# Shaping an antibody interface on TraB

A lone tryptophan is the only aromatic residue in this site on protein TraB from Escherichia coli, a patch of strands and loops that mixes hydrophobic, polar and charged side chains. The binder is an antibody Fv. Every structure and outcome here is a computed view of the interface, with nothing measured in a lab.

TraB sequence: MNKVQIGAPRTSASPGVIMKPEGSVKIAVMNGSRQVDQVVNGEWLTMKVLPEAGLPKGIHQLSDAKDASKNVHPHKHVGQVLHDDGRNVYQFSEGGIVKHSRGIFEKPPVVGKNYEIAYSRGQGKVIGEVSQEQAAKAEQKRSRSI

Starting Fv: VH: QVQLQESGPGLVKPSETLSLTCTVSGFSVSDYSWHWVRQAPGKGLEWLGVIFVYGQTNYNTPFTSRLTISVDTSKNQFSLKLSSVTAADTAVYYCARMRDNPLDHWGQGTLVTVSS VL: EIVLTQSPDFQSVTPKEKVTITCRASQSVEGSVHWYQQKPDQSPKLLIKHASTLESGIPSRFSGSGSGTDFTLTINSLEAEDAATYYCQQSEWFPWTFGQGTKLEIK

Computed backbone of the complex, before any changes:
Amino acid sequence: MNKVQIGAPRTSASPGVIMKPEGSVKIAVMNGSRQVDQVVNGEWLTMKVLPEAGLPKGIHQLSDAKDASKNVHPHKHVGQVLHDDGRNVYQFSEGGIVKHSRGIFEKPPVVGKNYEIAYSRGQGKVIGEVSQEQAAKAEQKRSRSI
Amino acid sequence: QVQLQESGPGLVKPSETLSLTCTVSGFSVSDYSWHWVRQAPGKGLEWLGVIFVYGQTNYNTPFTSRLTISVDTSKNQFSLKLSSVTAADTAVYYCARMRDNPLDHWGQGTLVTVSS
Amino acid sequence: EIVLTQSPDFQSVTPKEKVTITCRASQSVEGSVHWYQQKPDQSPKLLIKHASTLESGIPSRFSGSGSGTDFTLTINSLEAEDAATYYCQQSEWFPWTFGQGTKLEIK
């Protein structure tokens, strides 16, 4: 589905929001919404508004994500799925946000749910959804990742 | 709990600018996205636009050239300006809070009449 | 723009009866339909969010169902206080749109 936002923002940029290169995506989570924002013609444009899905409050810059397949330490990632753009799945992990090829998932991941994903020789495998207790321990280590 | 109150002139002359303010109580205006919706007498609801968290806006197509939605964090308010009004802009104007997409809180509404 | 068409436009109903109101979207809006109640001279009030989730504080006689293009609001045992106009609204695509409304009156 192609959702084209009409009536581009009247305010060019919000104070305190870091500008990124054209096409960059951020997920802005605030009380009662999760916004998918993209840089279009030098401006942040809100492309979609979604439910929070239990995600942490703040601005999550997807352009900062590390490719988990490229020898990124750690080789095991436990945390909430932040976003699925059909090509990549973004996940909170120790040390920040990582991205995985959508192709390693047999079925679409559920945004907001916690997954364990492990890599061997650059090949990712979804181990499964993990308990809230396991995710809470991992989350404590990464709560500073903005 | 959350309370929203629209305020502004009830009568506006054609070709002038309609200006309304929504005063927010119970939460910071910076924490949510805020909408304006109007209803002409005896008619249905018409979505006008939204100001998102962090200041981005989206306006309904007929209004893209005439509508401005803005936030004043020092007064905990957000506002609507609609320029070049005509009799077709006569309506009850509602401000509303967005939470998880639906509009979960609405102001009481204020009637604005466009007449000479 | 997504057009939402409600049916019926108007219905006069007997208390304790079951009432069904439909909302049809011109294109798929997945599960992103919400229902509002508006009593005379009042602002709209959210009843159902995301097609089927009851808003806190809304009586359990209200329910919603549907996905894609076809949605239904049901009042299982109508009360006199339910006399109002009901609107569906979609939030899947900008611009956001409302149905034309369904007015319920009590016989």

HC and LC mark the binder's heavy and light chains, each numbered sequentially; residues without either label belong to TraB. Each step mutates the current lead, the best design so far, and is compared with it. The first lead is the starting Fv, which cannot be placed confidently on the target.

## The heavy-chain loops

Problem 1. Would HC Y54R with HC T57Y make the binder better?

Solution. No; it is predicted to be worse. In CDR-H2, a ring gives way to a positive charge and a small side chain to a ring. Neither design has a reliable pose, so contacts cannot explain the drop.

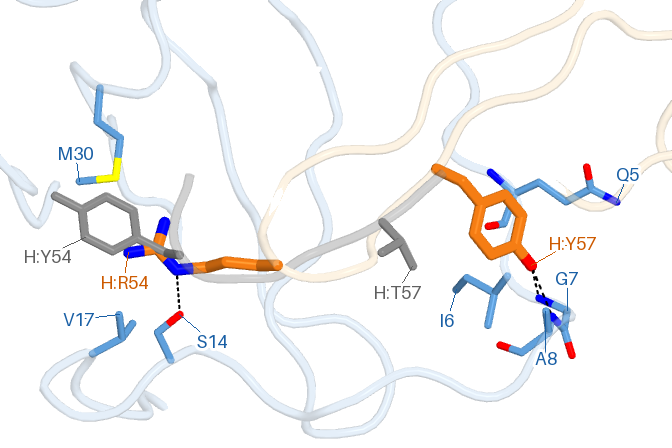
HC Y54R and T57Y near TraB Gln5, Ser14 and Met30, with old side chains gray, new ones orange and target residues blue. Throughout, dashed lines are the polar contacts of just the one model drawn; a bond that most other predictions lack is treated as absent in the text.

Problem 2. If HC S30I is made, would you expect a stronger or weaker binder?

Solution. Neither; predicted binding is comparable. This CDR-H1 position becomes larger and hydrophobic, but the pose stays uncertain and the mutation is not kept.

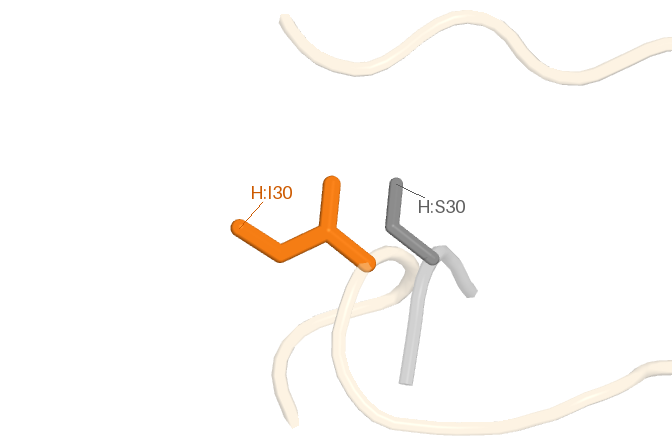
HC S30I, with no target residue near enough to draw.

Problem 3. What do HC Q56V and HC N101D do to the interaction?

Solution. They loosen it in the prediction. CDR-H2 trades an amide for a branched hydrocarbon, and CDR-H3 gains a negative charge. Without a trustworthy pose, the cause stays open.

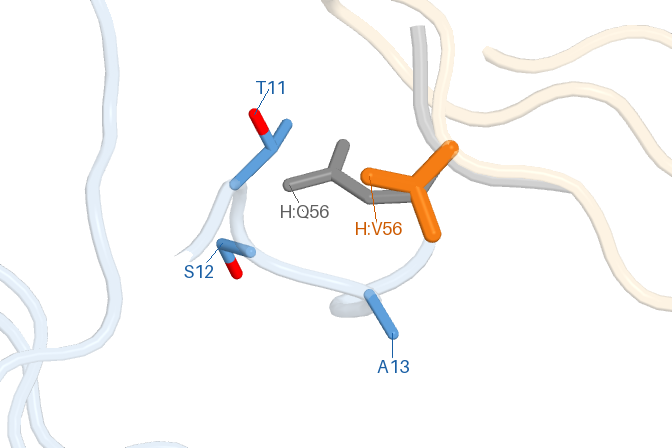
HC Q56V near TraB Thr11, Ser12 and Ala13, with the old binder overlaid on the new pose.

Problem 4. Is the version with HC Q56N and HC D100S a better binder than the current lead?

Solution. No, it is modelled as poorer. The CDR-H2 amide shortens by one carbon while CDR-H3 loses an acid. No dependable contacts show which change matters.

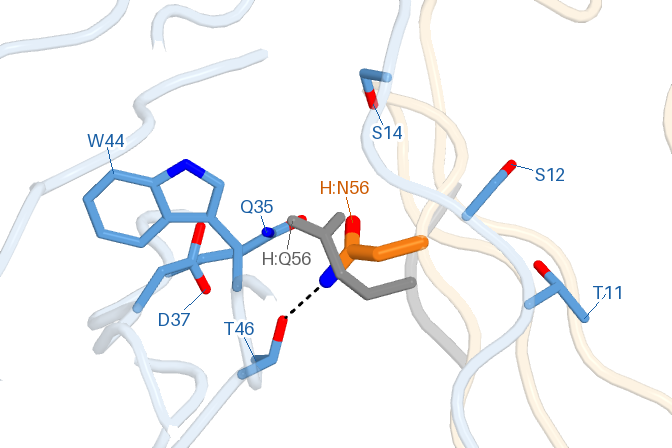
HC Q56N near TraB Gln35, Asp37, Trp44 and Thr46.

Problem 5. Would HC V53Y with HC Q56Y improve the binder?

Solution. No; the prediction looks worse. Tyrosine often serves antibody interfaces well, yet two more in CDR-H2 leave the Fv without a settled position.

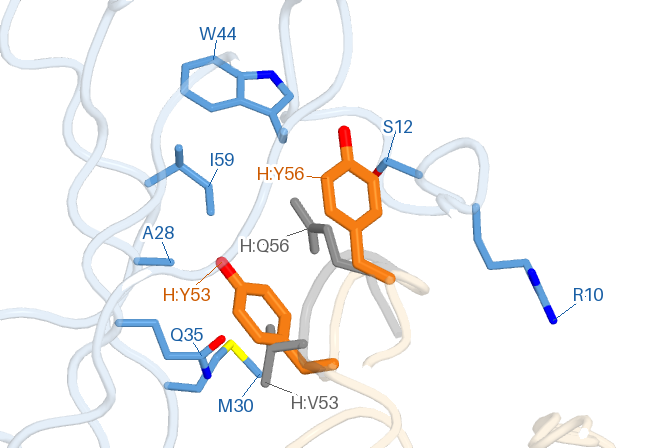
HC V53Y and Q56Y near TraB Arg10, Met30, Gln35 and Trp44.

Problem 6. With HC F52G and HC G55A, would you call the binder stronger or weaker?

Solution. Weaker, as computed. CDR-H2 loses a ring, and its flexible glycine moves to a new position. That could alter the loop's shape, though the pose is too uncertain to tell.

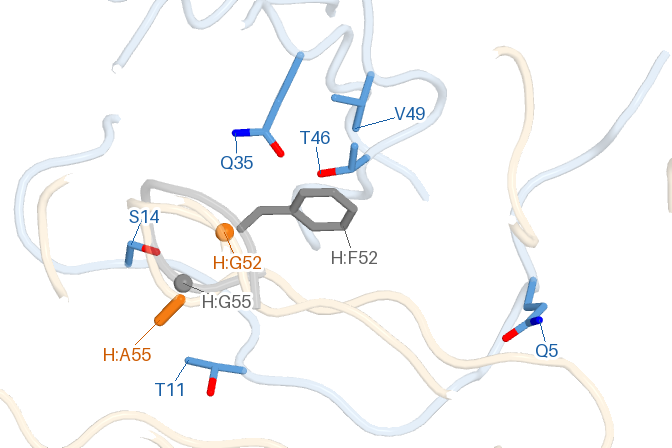
HC F52G and G55A near TraB Ser14, Gln35, Thr46 and Val49.

Problem 7. Can you say what HC Y54F and HC M98Y do to the interaction?

Solution. They probably loosen it, though this prediction carries some doubt. CDR-H2 loses a hydroxyl and CDR-H3 exchanges a flexible side chain for a ring, again with no reliable contacts to interpret.

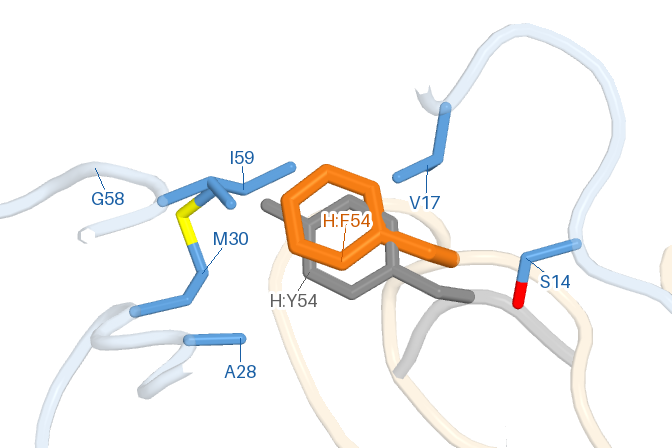
HC Y54F near TraB Val17, Ala28, Met30 and Ile59.

Problem 8. Does the version with HC S30W and HC Q56M bind better than the current lead?

Solution. No, it is predicted to bind more poorly. Extra hydrophobic surface on CDR-H1 and CDR-H2 yields no clear pose. The starting Fv remains the current lead.

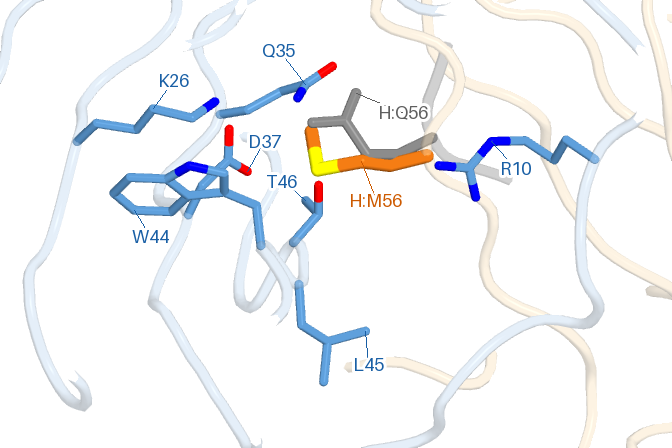
HC Q56M near TraB Arg10, Gln35, Trp44 and Thr46.

Problem 9. Would HC V53A with HC N101T make the binder better?

Solution. Yes, it is predicted to be better, and the Fv now takes a defined position. HC Ala53 in CDR-H2 rests against Met30, while HC Thr101 in CDR-H3 meets Val49 and Leu50.

Alanine may let its loop approach more closely, and threonine offers hydrophobic neighbours a methyl group that asparagine lacks. Neither can be credited alone. Both mutations enter the current lead.

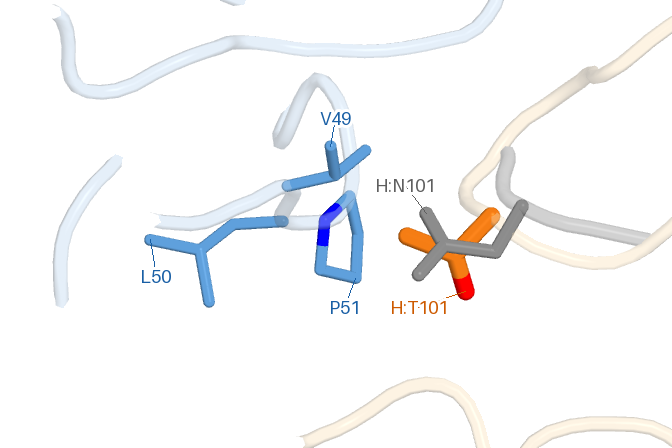
HC N101T beside TraB Val49, Leu50 and Pro51.

## CDR-H2 and its neighbours on the TraB strands

Problem 10. If HC A53P and HC Y54N are made, is the binder stronger or weaker?

Solution. Far weaker, by prediction. In the current lead, HC Ala53 touches Met30, and HC Tyr54 lies against Ala28, Met30 and Ile59, with a backbone hydrogen bond to Ser14. The variant has no reliable pose. Asparagine may be too small and polar to cover that patch, and proline may distort the loop.

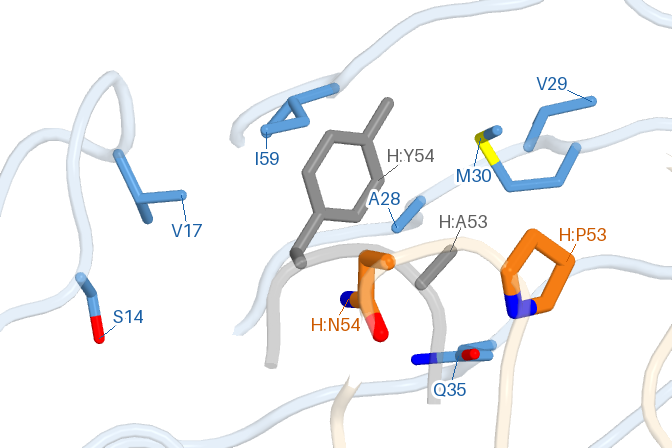
HC A53P and Y54N near TraB Ser14, Ala28, Met30 and Ile59.

Problem 11. What does HC Y59I do to the interaction?

Solution. It loosens the modelled interaction greatly, and the pose becomes uncertain. HC Tyr59 has no consistent target contact in the current lead, so contacts do not explain this. Its ring may help support CDR-H2 in a way that branched isoleucine cannot.

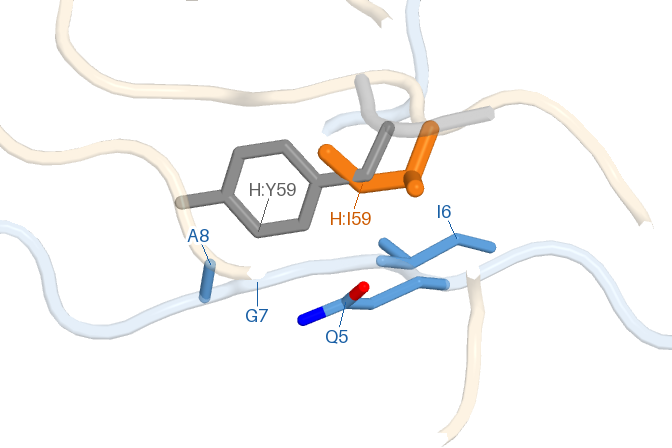
HC Y59I near TraB Gln5, Ile6, Gly7 and Ala8.

Problem 12. Is the version with HC Q56N and LC S91E a better binder than the current lead?

Solution. No, it is predicted to be far poorer. Beforehand, HC Gln56 only grazes residues including Gln35, Trp44 and Thr46, and LC Ser91 in CDR-L3 brushes Val49. Afterwards the Fv cannot be placed confidently. A larger, charged side chain beside hydrophobic Val49 could be costly, but this step alone cannot separate the mutations.

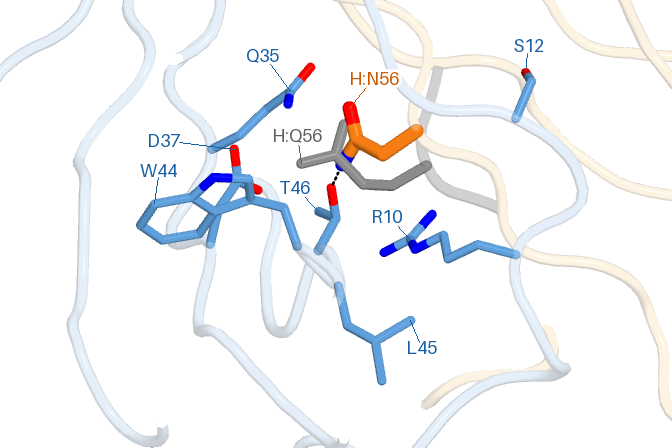
HC Q56N near TraB Arg10, Gln35, Trp44 and Thr46.

Problem 13. Would HC D31L with HC Y54Q improve the binder?

Solution. Probably not; predicted binding looks unchanged. In CDR-H1, HC Asp31 only skims Met30, Asn31 and Lys57, whereas HC Leu31 makes a backbone hydrogen bond to Asn31. HC Gln54 gives up the tyrosine's packing with Ala28 and Ile59, keeps Met30 and the backbone bond to Ser14, and hydrogen-bonds to Lys26.

The pose shifts, adding bonds from HC Gly55 to Thr11 and HC Thr61 to Gln5, while HC Tyr32 loses its packing with Asn31. Gains and losses seem to cancel, and the current lead stays.

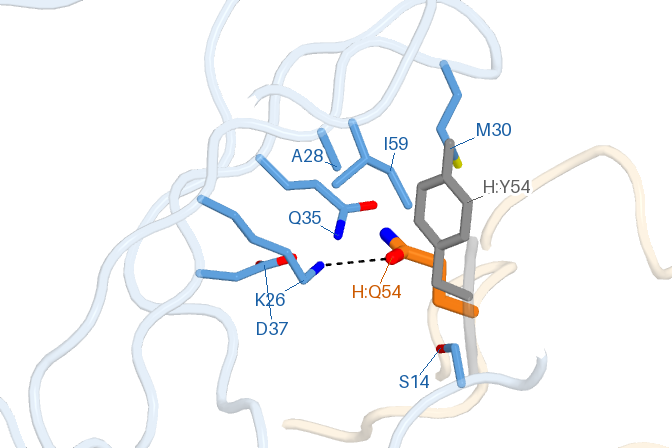
HC Y54Q near TraB Ser14, Lys26, Ala28 and Met30.

Problem 14. With HC T57K and HC T101N, would you expect a stronger or weaker binder?

Solution. Far weaker, as modelled, with no dependable pose. Restoring asparagine removes the threonine that sits against Val49 and Leu50. Meanwhile HC Thr57, which lightly touches Arg10, becomes a lysine that this arginine could repel. Either change may be responsible.

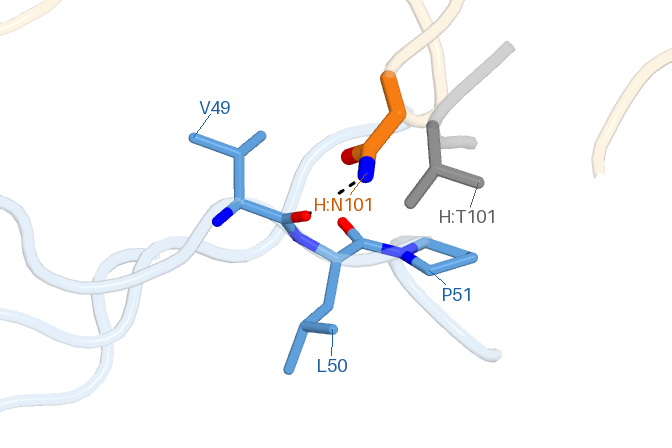
HC T101N beside TraB Val49, Leu50 and Pro51.

Problem 15. Can you say what HC Y59M does to the interaction?

Solution. It loosens the predicted interaction. Neither side chain holds a steady target contact, but the pose moves. HC Tyr54 switches its backbone bond from Ser14 to Thr11, and HC Gly55 gains bonds to Gln5 and Ala8. HC Phe52 leaves Val49, and HC Asp100 loses its backbone bond with Gly32.

Both isoleucine and methionine fall short here, suggesting that hydrophobicity alone cannot replace the tyrosine. The design from step 9 remains the current lead.

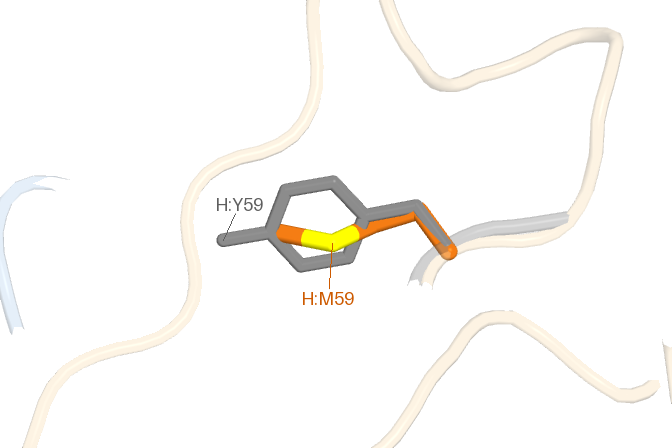
HC Y59M, with the old binder overlaid on the new pose and no target residue near enough to draw.

Problem 16. Is the version with HC Q56N alone a better binder than the current lead?

Solution. Yes, it is predicted to be far better, and it becomes the current lead. Glutamine's glancing contacts give way to a hydrogen bond from HC Asn56 to Thr46. The shorter side chain plausibly holds its amide at a better distance. As the pose adjusts, HC Thr101 gains hydrogen bonds to TraB Ser33 and leaves Leu50, while HC Asp100 loses its backbone bond with Gly32.

This variant differs from that of step 12 only in lacking LC S91E, which ties that loss to the light-chain glutamate. Step 4 also includes HC Q56N, but with a different lead and a second mutation.

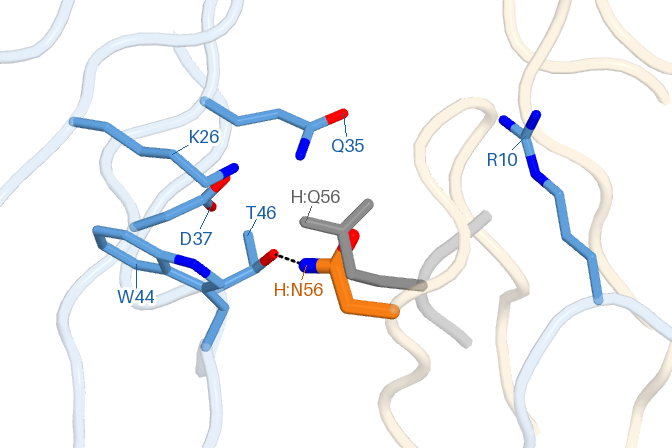
HC Q56N near TraB Lys26, Gln35, Asp37, Trp44 and Thr46.

## The region around Lys26 and Asp37

Problem 17. Would HC F52L with HC Y54E make the binder better?

Solution. Yes, the prediction improves, and both mutations join the current lead. HC Leu52 packs against Gln35, Thr46 and Val49 just as phenylalanine does, so a ring seems unnecessary there. HC Glu54 exchanges the tyrosine's contacts with Val17, Ala28, Met30 and Ile59 for a salt bridge to Lys26, although it also approaches the like charge of Asp37.

In the shifted pose, HC Tyr32 moves its packing from Asn31 to Gly32. Backbone bonds to Asn31 pass from HC Asp31 and HC Asp100 to HC Tyr32 and HC Ser33. The salt bridge is a plausible contributor, but the gain belongs to the pair.

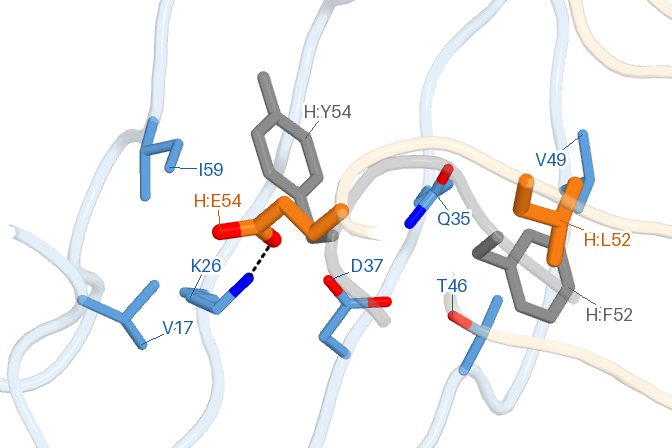
HC F52L and Y54E near TraB Lys26, Gln35, Asp37, Thr46 and Val49.

Problem 18. If HC E54N is made, would you call the binder stronger or weaker?

Solution. Far weaker, by prediction, so the glutamate stays. The salt bridge to Lys26 disappears, and HC Asn54 only brushes Ala13, Gln35, Asp37 and Thr46. The pose shifts: HC Asn56 gains contacts with Arg10 and the Trp44 backbone, but HC Tyr32 and HC Ser33 lose their backbone bonds to Asn31.

Attraction to Lys26 appears to outweigh repulsion from Asp37. Asparagine seems too short either to reach the lysine, as glutamate and glutamine do, or to cover the hydrophobic patch, as tyrosine does.

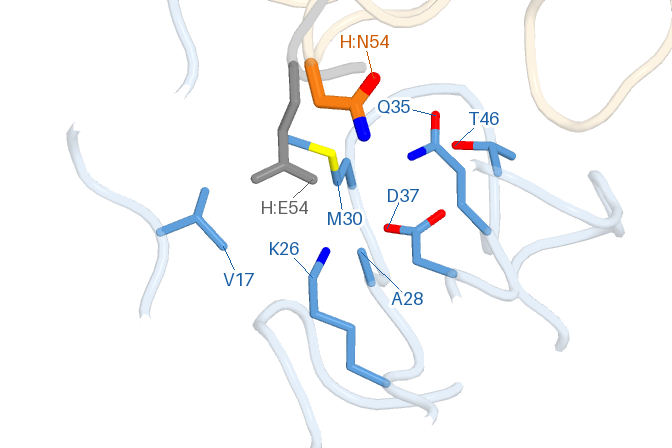
HC E54N near TraB Lys26, Gln35, Asp37 and Thr46.

## The whole interface

The best design comes from step 17 and carries HC F52L, V53A, Y54E, Q56N and N101T. It is predicted to bind far better than the starting Fv, with a confidently modelled interface.

Final Fv: VH: QVQLQESGPGLVKPSETLSLTCTVSGFSVSDYSWHWVRQAPGKGLEWLGVILAEGNTNYNTPFTSRLTISVDTSKNQFSLKLSSVTAADTAVYYCARMRDTPLDHWGQGTLVTVSS VL: EIVLTQSPDFQSVTPKEKVTITCRASQSVEGSVHWYQQKPDQSPKLLIKHASTLESGIPSRFSGSGSGTDFTLTINSLEAEDAATYYCQQSEWFPWTFGQGTKLEIK

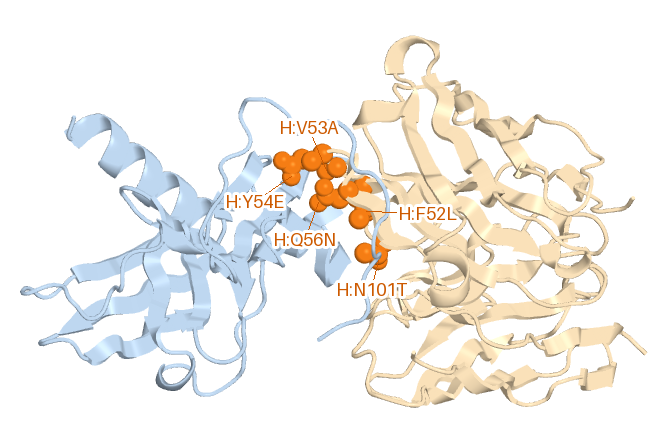
The final complex, with TraB pale blue, the binder pale orange and side chains that differ from the start as orange spheres.

The predictions favor a CDR-H2 with well-placed polar groups: a short amide at HC 56 to bond with Thr46, and glutamate at HC 54 to reach Lys26. Single mutations support both choices. They also support tyrosine at HC 59, which rests against Ala8 in the final complex.

Around these, the predictions favor modest side chains that pack: leucine at HC 52 against Gln35, Thr46 and Val49, alanine at HC 53 against Met30 and Asn31, and threonine at HC 101 against Val49, Leu50 and Pro51. The evidence for these comes only from paired mutations.

Unchanged residues complete the modelled interface. CDR-H1 and HC Asp100 hold the loop at Asn31 and Gly32 through backbone bonds. HC Met98 and LC Phe94 cover Val49, while Lys48 lies against LC Trp93 and forms a salt bridge with LC Glu92.

The predictions disfavor asparagine at HC 54, isoleucine or methionine at HC 59, and glutamate at LC 91, and added aromatic bulk brings no gain where it is tried. Overall, they favor hydrophobic cover for Val49, acidic partners for Lys26 and Lys48, and polar side chains whose length matches the distance to their partners.